A binder for this site on the DUF302 domain-containing protein from Williamsia has to cover exposed backbone and small nonpolar patches while accommodating the acidic and polar side chains of the neighbouring helices. The binder here is a nanobody, numbered sequentially along its chain. All structures and binding outcomes are computed, and none has experimental support.

Target sequence: MELGLSTTLTDTDLATAKQKVTDALAEQGFGVLTEIDVQATMKKKLDEDMETFTILGACNPHIAHRALGVKPQIGMLLPCNVVIRADTADDTGRTLIVEAMNPDLMGSVTGEQALTPIAAEAGELLRRAIATIAAP

Starting nanobody: EVKLVESGGGLVQPGGSLRLSCAASGSVGSLMLMGWYRQTPGKQRDLVADITRGGIAYYGDSVKGRFTISRDNTKNTVYLQMNSLKPEDTAVYYCYGMAANWGVYWGQGTQVTVSS

Computed backbone of the complex, before any changes:
């Protein structure tokens, strides 16, 4: 089972990529509820430098409501994290990796069979969002 | 600021049809969901239907198979085709929109009355 869905954006910056990601998620009904700037946080809290690394917490309200109705403990795995981070293998400094959590983990980690179709729906929508982000 | 304006309400006989539309204006490029809730006197608003920018629709149980929601993103407009109308569909229908940041906007409402 894959940890997440991934694509790469070239010739971009964080602000541009974040907008593209947010728009693609919204197309599929995922709104962004939380944002963590990991780079800034590590510098502020530990005085450690690192590359661009941002975590967006995205939820589809219909899917989230159904999942919580099945198993309230799933809230520990929500919202779905979408990471935008620097591709440190790219010397240009203008390449970002976008990764969305694989929602199938909700069923497999909890063992709750009723979550399987809900997770599959979320996964299909996130695959569509990643495909939109990947398109030129 | 997003403004939502409904139209198409009115009086119709049981078994009839109506089409509602709702046009969004203002900072509308971020509306993740558009749709309708309805409210009868003395009750809370119930979801009728909503639809994502990508065309994924969700319907309330009482309207499945009778109502169809659609969206024209170039006009920032959402439509509700209501067929096989019943007296229990009588309500004020409110357009709503949800932005990508989960901000919610409401229209002023349009009356739908299903009566002989």
């Amino acid at each position: 089972m894959e940890l997440g869905l991934s694509t790469t954006l070239t010739d971009t910056d964080l602000a541009t990529a974040k907008q593209k990601v947010t728009d693609a998620l919204a197309e599929q009904g995922f709104g962004v509820l939380t944002e963590i700037d990991v780079q800034a946080t590590m510098k502020k809290k530990l005085d450690e430098d690192m590359e661009t690394f941002t975590i967006l917490g995205a939820c589809n309200p219909h899917i989230a409501h159904r999942a919580l109705g099945v198993k309230p403990q799933i809230g520990m795995l929500l919202p779905c994290n979408v990471v935008i981070r620097a591709d440190t293998a790219d010397d240009t400094g203008r390449t970002l990796i976008v990764e969305a959590m694989n929602p199938d983990l909700m069923g497999s980690v909890t063992g709750e069979q009723a979550l399987t179709p809900i997770a599959a729906e979320a996964g299909e929508l996130l695959r569509r969002a990643i495909a939109t982000i990947a398109a030129p | 600021e997003v403004k939502l304006v409904e139209s198409g309400g009115g009086l119709v006989q049981p078994g009839g049809s109506l089409r509602l539309s709702c046009a969004a204006s203002g900072s509308v490029g971020s509306l993740m969901l558009m749709g309708w809730y309805r409210q009868t006197p003395g009750k809370q608003r119930d979801l009728v239907a909503d639809i994502t920018r990508g065309g994924i629709a969700y319907y309330g149980d009482s309207v499945k198979g009778r109502f169809t929601i659609s969206r024209d993103n170039t006009k920032n407009t959402v439509y509700l085709q209501m067929n096989s109308l019943k007296p229990e569909d009588t309500a004020v229908y409110y357009c709503y929109g949800m932005a990508a940041n989960w901000g919610v906007y409401w229209g002023q409402g349009t009356q739908v009355t299903v009566s002989s």

In the starting model, binder Met32 in CDR1 lies over target Ala26, Gly29, Phe30, Gly31 and Pro61. CDR2 meets the helical target residues Glu27, Gln28, His62 and Leu125. In CDR3, Ala100 forms a backbone hydrogen bond with target Val32, and Trp102 covers an adjacent nonpolar patch.

Changing tryptophan 102 to methionine gives a mutant with better predicted binding. The tryptophan packs against target Gly31, Leu33, Cys59 and Pro61 and hydrogen-bonds to the Gly31 backbone. Methionine loses that bond but touches all four residues, which suggests that a flexible nonpolar chain is enough here. Elsewhere, binder Arg53 moves its salt bridge from target Glu27 to Asp23, and binder Ile56 shifts from Leu125 to Gln28, so the gain may not be purely local. This mutant becomes the working design.

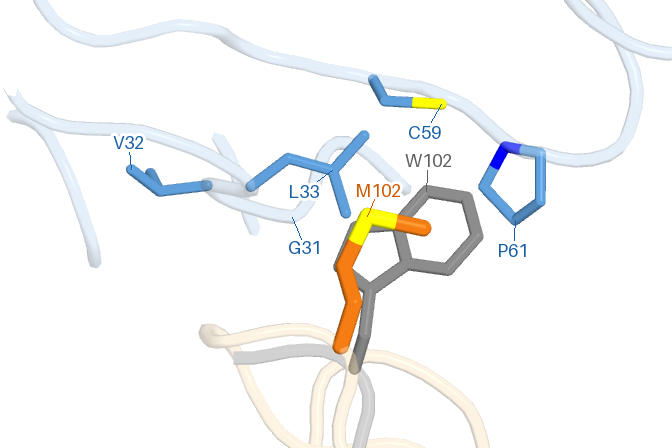
Tryptophan 102 to methionine beside target Gly31, Leu33, Cys59 and Pro61, with the old side chain in gray, the new one in orange and target residues in blue. Here and below, any dashes link polar atoms that lie close in one sampled model; the text counts only contacts that most of the models share.

For threonine 52 to glycine in CDR2, the computed effect is a decrease in binding. The threonine hydrogen-bonds to the backbone of target Glu27 and rests against Gly29, whereas glycine makes no lasting contact. Binder Gly54 also loses its hydrogen bonds to Glu27, although the Arg53 salt bridge returns to that residue. The small hydroxyl side chain probably helps hold the whole loop in place, and it is retained.

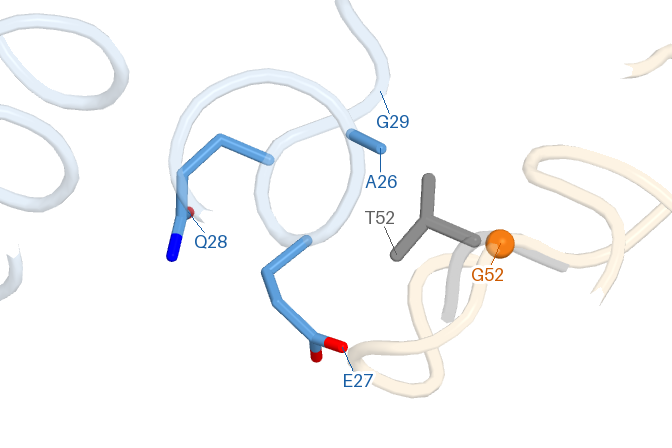
Threonine 52 to glycine near target Ala26, Glu27, Gln28 and Gly29.

A mutant combining aspartate 50 to serine, threonine 52 to isoleucine and alanine 100 to lysine is expected to bind far less tightly than the working design. No reliable docking arrangement emerges. Serine may be too short to replace the hydrogen bond from Asp50 to target His62, isoleucine lacks the hydroxyl of Thr52, and lysine brings a long charged chain beside target Val32. Their individual effects cannot be separated.

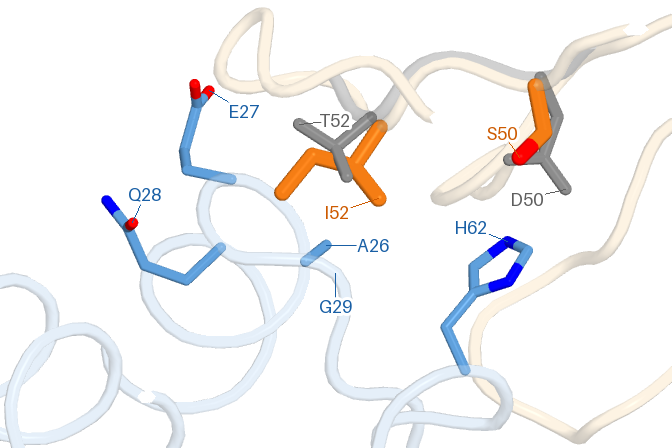
Threonine 52 to isoleucine and aspartate 50 to serine, overlaid on the earlier design's pose near target Glu27, Gly29 and His62.

With leucine 33 to tryptophan, tyrosine 58 to isoleucine, alanine 100 to leucine and asparagine 101 to glycine, the modelled nanobody engages the target much less strongly. Binder Leu33 and Asn101 only graze target Pro61 and Val32, respectively, but Tyr58 hydrogen-bonds to Asn60 and lies against His62. Isoleucine cannot form that bond, and the larger residues at 33 and 100 may crowd the interface. The mutant's placement is too uncertain to test either explanation.

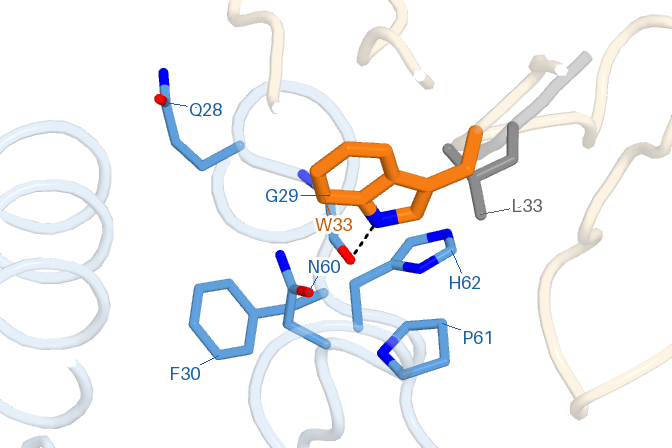
Leucine 33 to tryptophan near target Gly29, Asn60, Pro61 and His62.

Under leucine 33 to tyrosine, predicted affinity holds roughly steady. Where leucine just reaches target Pro61, tyrosine packs against Gly29, Pro61 and His62 and hydrogen-bonds to Asn60 and the Gly29 backbone. However, binder Asp50 no longer packs against His62, and Arg53 loses both its Asp23 salt bridge and its contact with Ala26. These losses may offset the gains, and the working design keeps leucine.

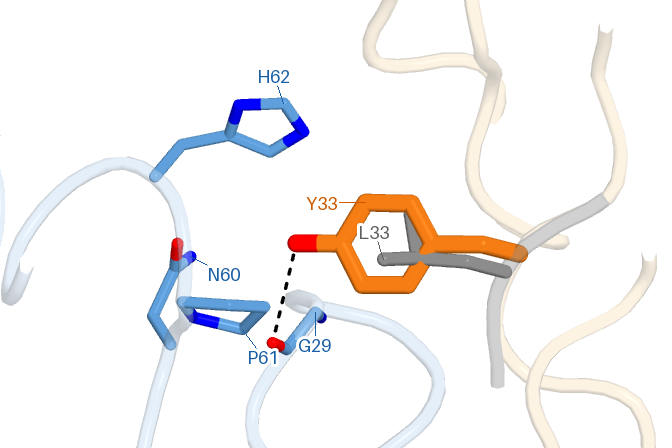
Leucine 33 to tyrosine among target Gly29, Asn60, Pro61 and His62.

The mutant carrying aspartate 50 to glutamate, threonine 52 to leucine, glycine 54 to aspartate and alanine 100 to glutamate shows much poorer predicted binding. The model cannot place it with confidence. Binder Gly54 normally hydrogen-bonds through its backbone to target Glu27, so an aspartate there could bring like charges together. The loss of the Thr52 hydroxyl, a longer acid facing His62 and a new charge near Val32 are also possible causes.

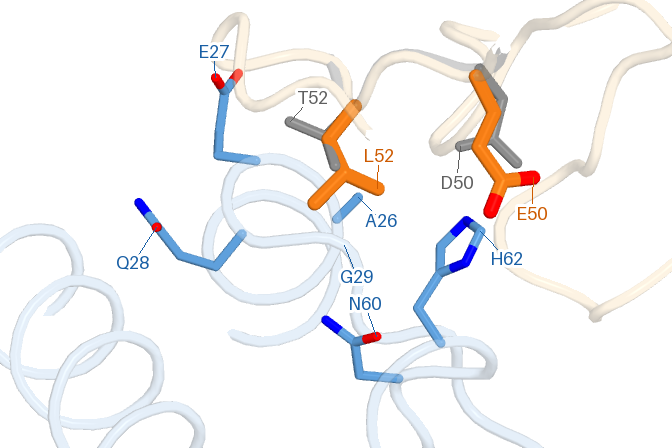
Threonine 52 to leucine and aspartate 50 to glutamate, superimposed on the earlier design's pose near target Glu27, Gly29, Asn60 and His62.

For aspartate 50 to arginine, threonine 52 to isoleucine, glycine 54 to aspartate and tyrosine 58 to histidine together, the calculation gives a large decrease in binding. All four original residues make hydrogen bonds: Asp50 to target His62, Thr52 and Gly54 to Glu27, and Tyr58 to Asn60. Disturbing both ends of this polar network plausibly explains the lack of a dependable pose, though no single change is isolated.

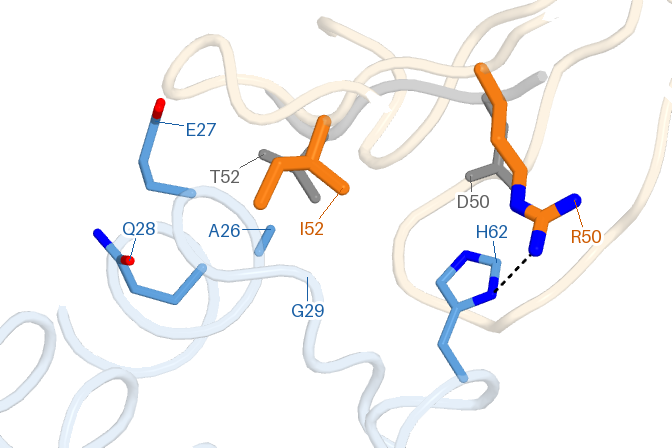
Threonine 52 to isoleucine and aspartate 50 to arginine near target Glu27, Gln28, Gly29 and His62.

According to the model, a mutant with threonine 52 to lysine, arginine 53 to histidine and glycine 54 to arginine should bind far less tightly. Its orientation on the target is unresolved. Added positive charge might seem suited to target Asp23 and Glu27, but the changes remove the arginine that pairs with Asp23 and put long chains where two small residues bond to Glu27. Close backbone fit may matter more here than overall charge.

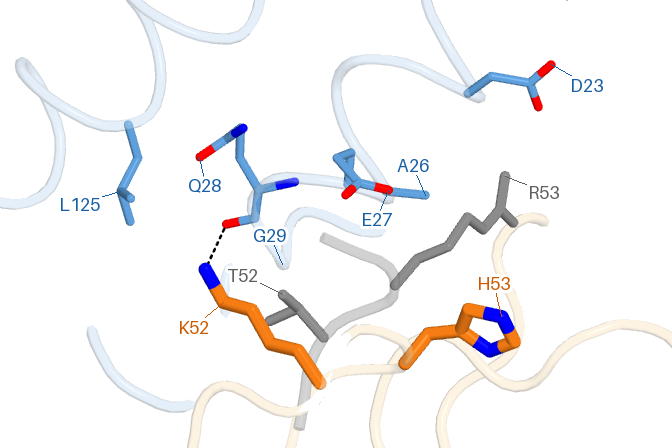
Threonine 52 to lysine and arginine 53 to histidine near target Asp23, Ala26, Glu27 and Gln28.

With methionine 32 to glutamate, isoleucine 56 to serine and methionine 102 to glutamine, the nanobody is predicted to engage the target much less strongly. Binder Met32 had covered target Ala26, Gly29 and Phe30, Ile56 had rested on Gln28, and Met102 had occupied the patch around Leu33 and Pro61. No credible complex is found. Polar groups are costly to bury without partners, so the combined loss of nonpolar packing is a likely cause.

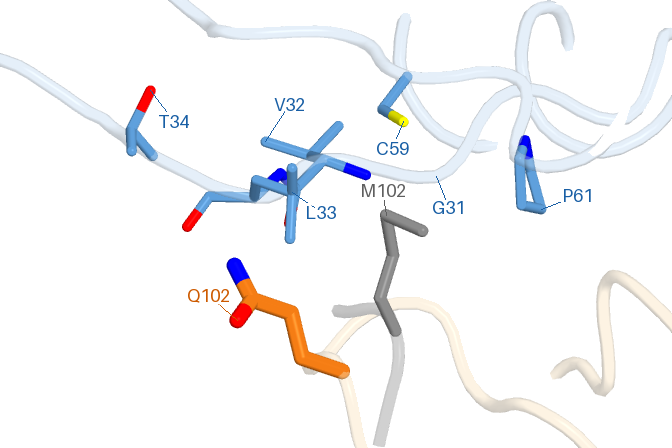
Methionine 102 to glutamine, overlaid on the earlier design's pose beside target Gly31, Leu33, Cys59 and Pro61.

Under leucine 33 to tyrosine, isoleucine 56 to valine, alanine 57 to threonine and alanine 100 to valine, predicted affinity goes up. Tyr33 again bridges target Gly29, Asn60, Pro61 and His62. Val56 trades packing on Gln28 for light contact with Glu27, Gln28, Leu125 and Arg128, position 57 stays off the target, and Val100 preserves the backbone bond to Val32. Binder Tyr58 gains a hydrogen bond to Glu121, while Gly54 loses one of its bonds to Glu27. Because tyrosine alone is about neutral, the improvement appears to need at least one accompanying change. All four enter the working design.

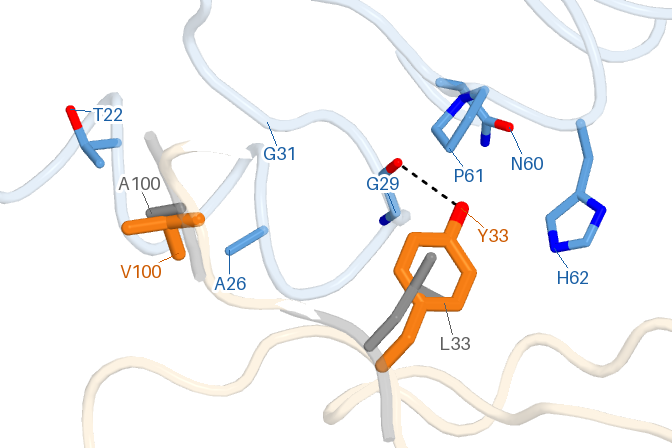
Leucine 33 to tyrosine and alanine 100 to valine with target Thr22, Ala26, Gly29, Asn60, Pro61 and His62.

Returning methionine 102 to tryptophan gives a mutant with essentially unchanged predicted binding. The ring shares methionine's contacts with target Leu33, Cys59 and Pro61, gives up Gly31 and adds a hydrogen bond to the Cys59 backbone. The earlier advantage of methionine therefore seems to depend on the surrounding binder residues. Methionine stays in the working design.

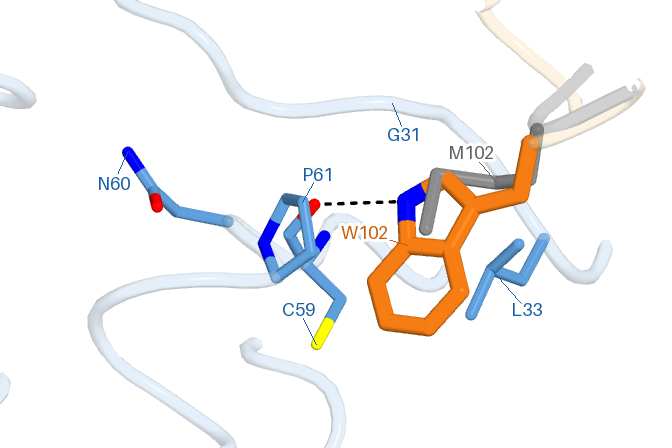
Methionine 102 to tryptophan beside target Gly31, Leu33, Cys59 and Pro61.

For methionine 102 to isoleucine, the computed result is a large decrease in binding. The mutant has no well-defined position on the target, so nonpolar character alone is evidently insufficient. Methionine and tryptophan both extend farther from the backbone, whereas isoleucine branches immediately and may fit poorly against target Leu33, Cys59 and Pro61.

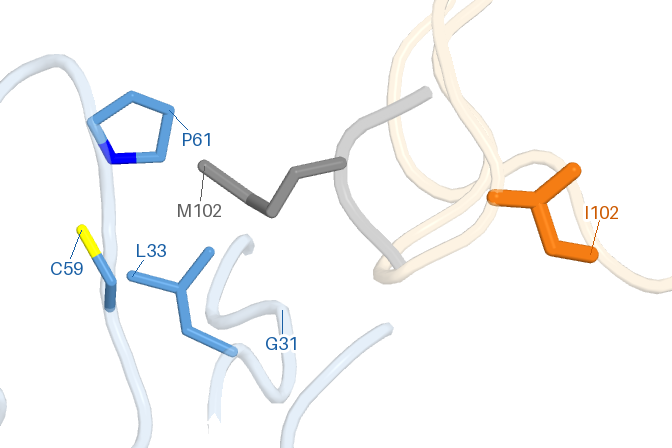
Methionine 102 to isoleucine, superimposed on the earlier design's pose beside target Gly31, Leu33, Cys59 and Pro61.

The asparagine 101 to threonine mutant is expected to bind far less tightly than the working design. Both residues merely brush target Val32, so the contacts do not explain the loss. Threonine's branched side chain might alter the CDR3 turn between binder Val100 and Met102. Asparagine is kept.

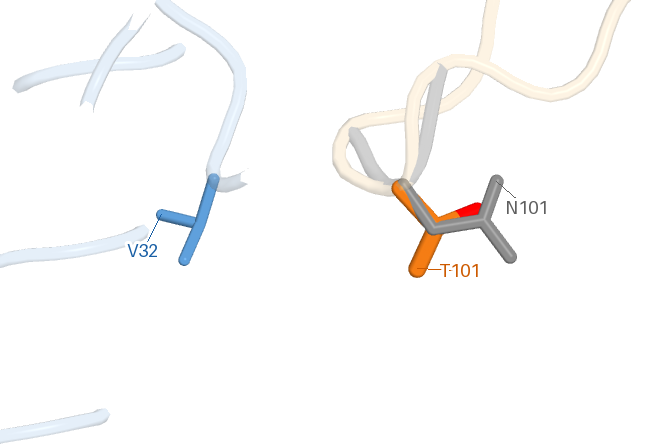
Asparagine 101 to threonine next to target Val32.

With serine 30 to glycine, asparagine 101 to aspartate and glycine 103 to glutamate, the modelled nanobody engages the target more strongly. Positions 30 and 103 make no persistent target contact before or after, and Asp101 only skims target Val32, as asparagine does. The contacts again offer no explanation. An effect on loop shape is possible, and aspartate does preserve the outline of asparagine, but no one change can be credited. All three are carried forward.

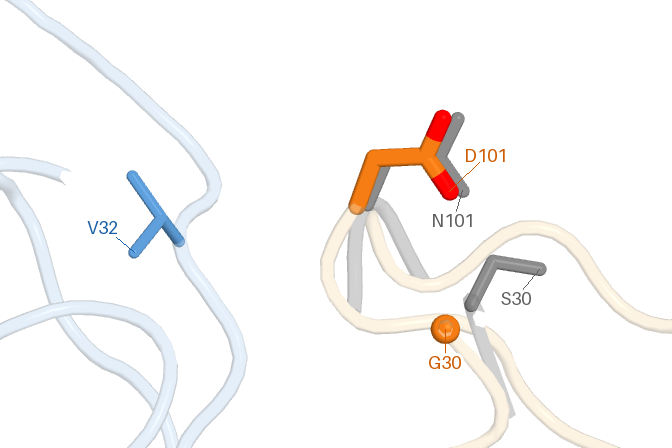
Asparagine 101 to aspartate and serine 30 to glycine, with target Val32.

Under arginine 53 to phenylalanine, predicted affinity goes down. Both side chains lie against target Glu27, and the arginine has no steady salt bridge in this background. Its positive charge may still suit the acidic surface around Asp23 and Glu27 better than a nonpolar ring does. Arginine is retained.

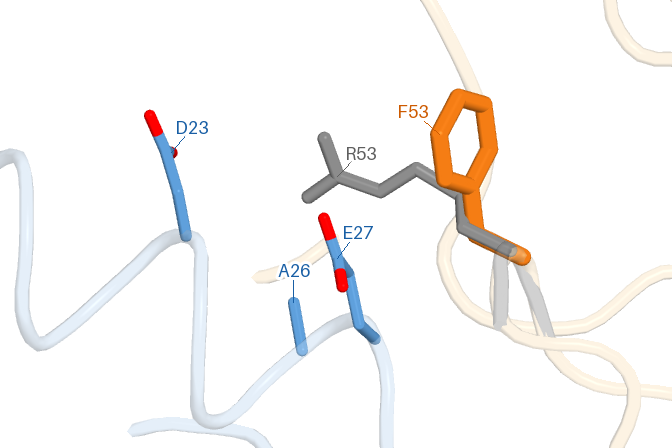
Arginine 53 to phenylalanine near target Asp23, Ala26 and Glu27.

The best design overall carries Gly30, Tyr33, Val56, Thr57, Val100, Asp101, Met102 and Glu103. Its predicted binding is far better than that of the starting nanobody, although confidence in the modelled interface is moderate.

Final nanobody: EVKLVESGGGLVQPGGSLRLSCAASGSVGGLMYMGWYRQTPGKQRDLVADITRGGVTYYGDSVKGRFTISRDNTKNTVYLQMNSLKPEDTAVYYCYGMAVDMEVYWGQGTQVTVSS

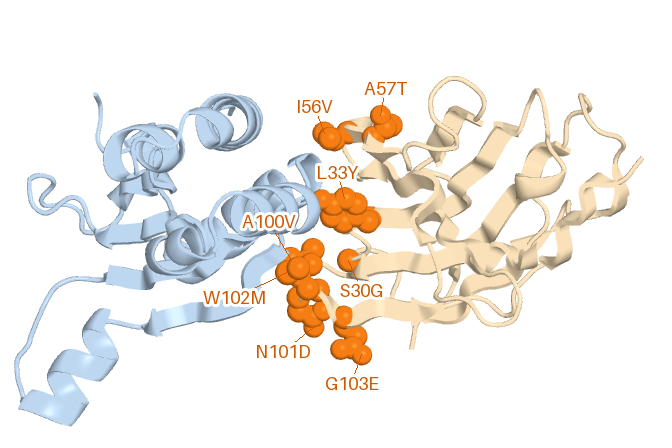
The final complex, with the target in pale blue, the binder in pale orange and side chains that differ from the start as orange spheres.

For this target, the predictions favor nonpolar cover flanked by well-placed hydrogen bonds. Binder position 102 needs a far-reaching side chain, methionine or tryptophan, over target Leu33, Cys59 and Pro61. In the final model, binder Met32 covers target Ala26 and Gly29 to Gly31, Met98 meets Pro61, and Val56 meets Leu125. Binder Val100 packs against Thr22 and Ala26 while its backbone pairs with Val32.

On the polar side, the models favor a small hydroxyl residue at binder position 52, arginine at 53 and glycine at 54, all facing target Glu27. Binder Asp50 bonds to target His62, and tyrosines at 33 and 58 bond to Asn60, with Tyr58 also reaching Glu121. Position 101 accommodates asparagine or aspartate despite making little contact.

The single changes to avoid are glycine at 52, phenylalanine at 53, threonine at 101 and isoleucine at 102. The predictions also disfavor replacing several CDR2 hydrogen-bonding residues at once, or making the nonpolar contacts at 32, 56 and 102 polar together.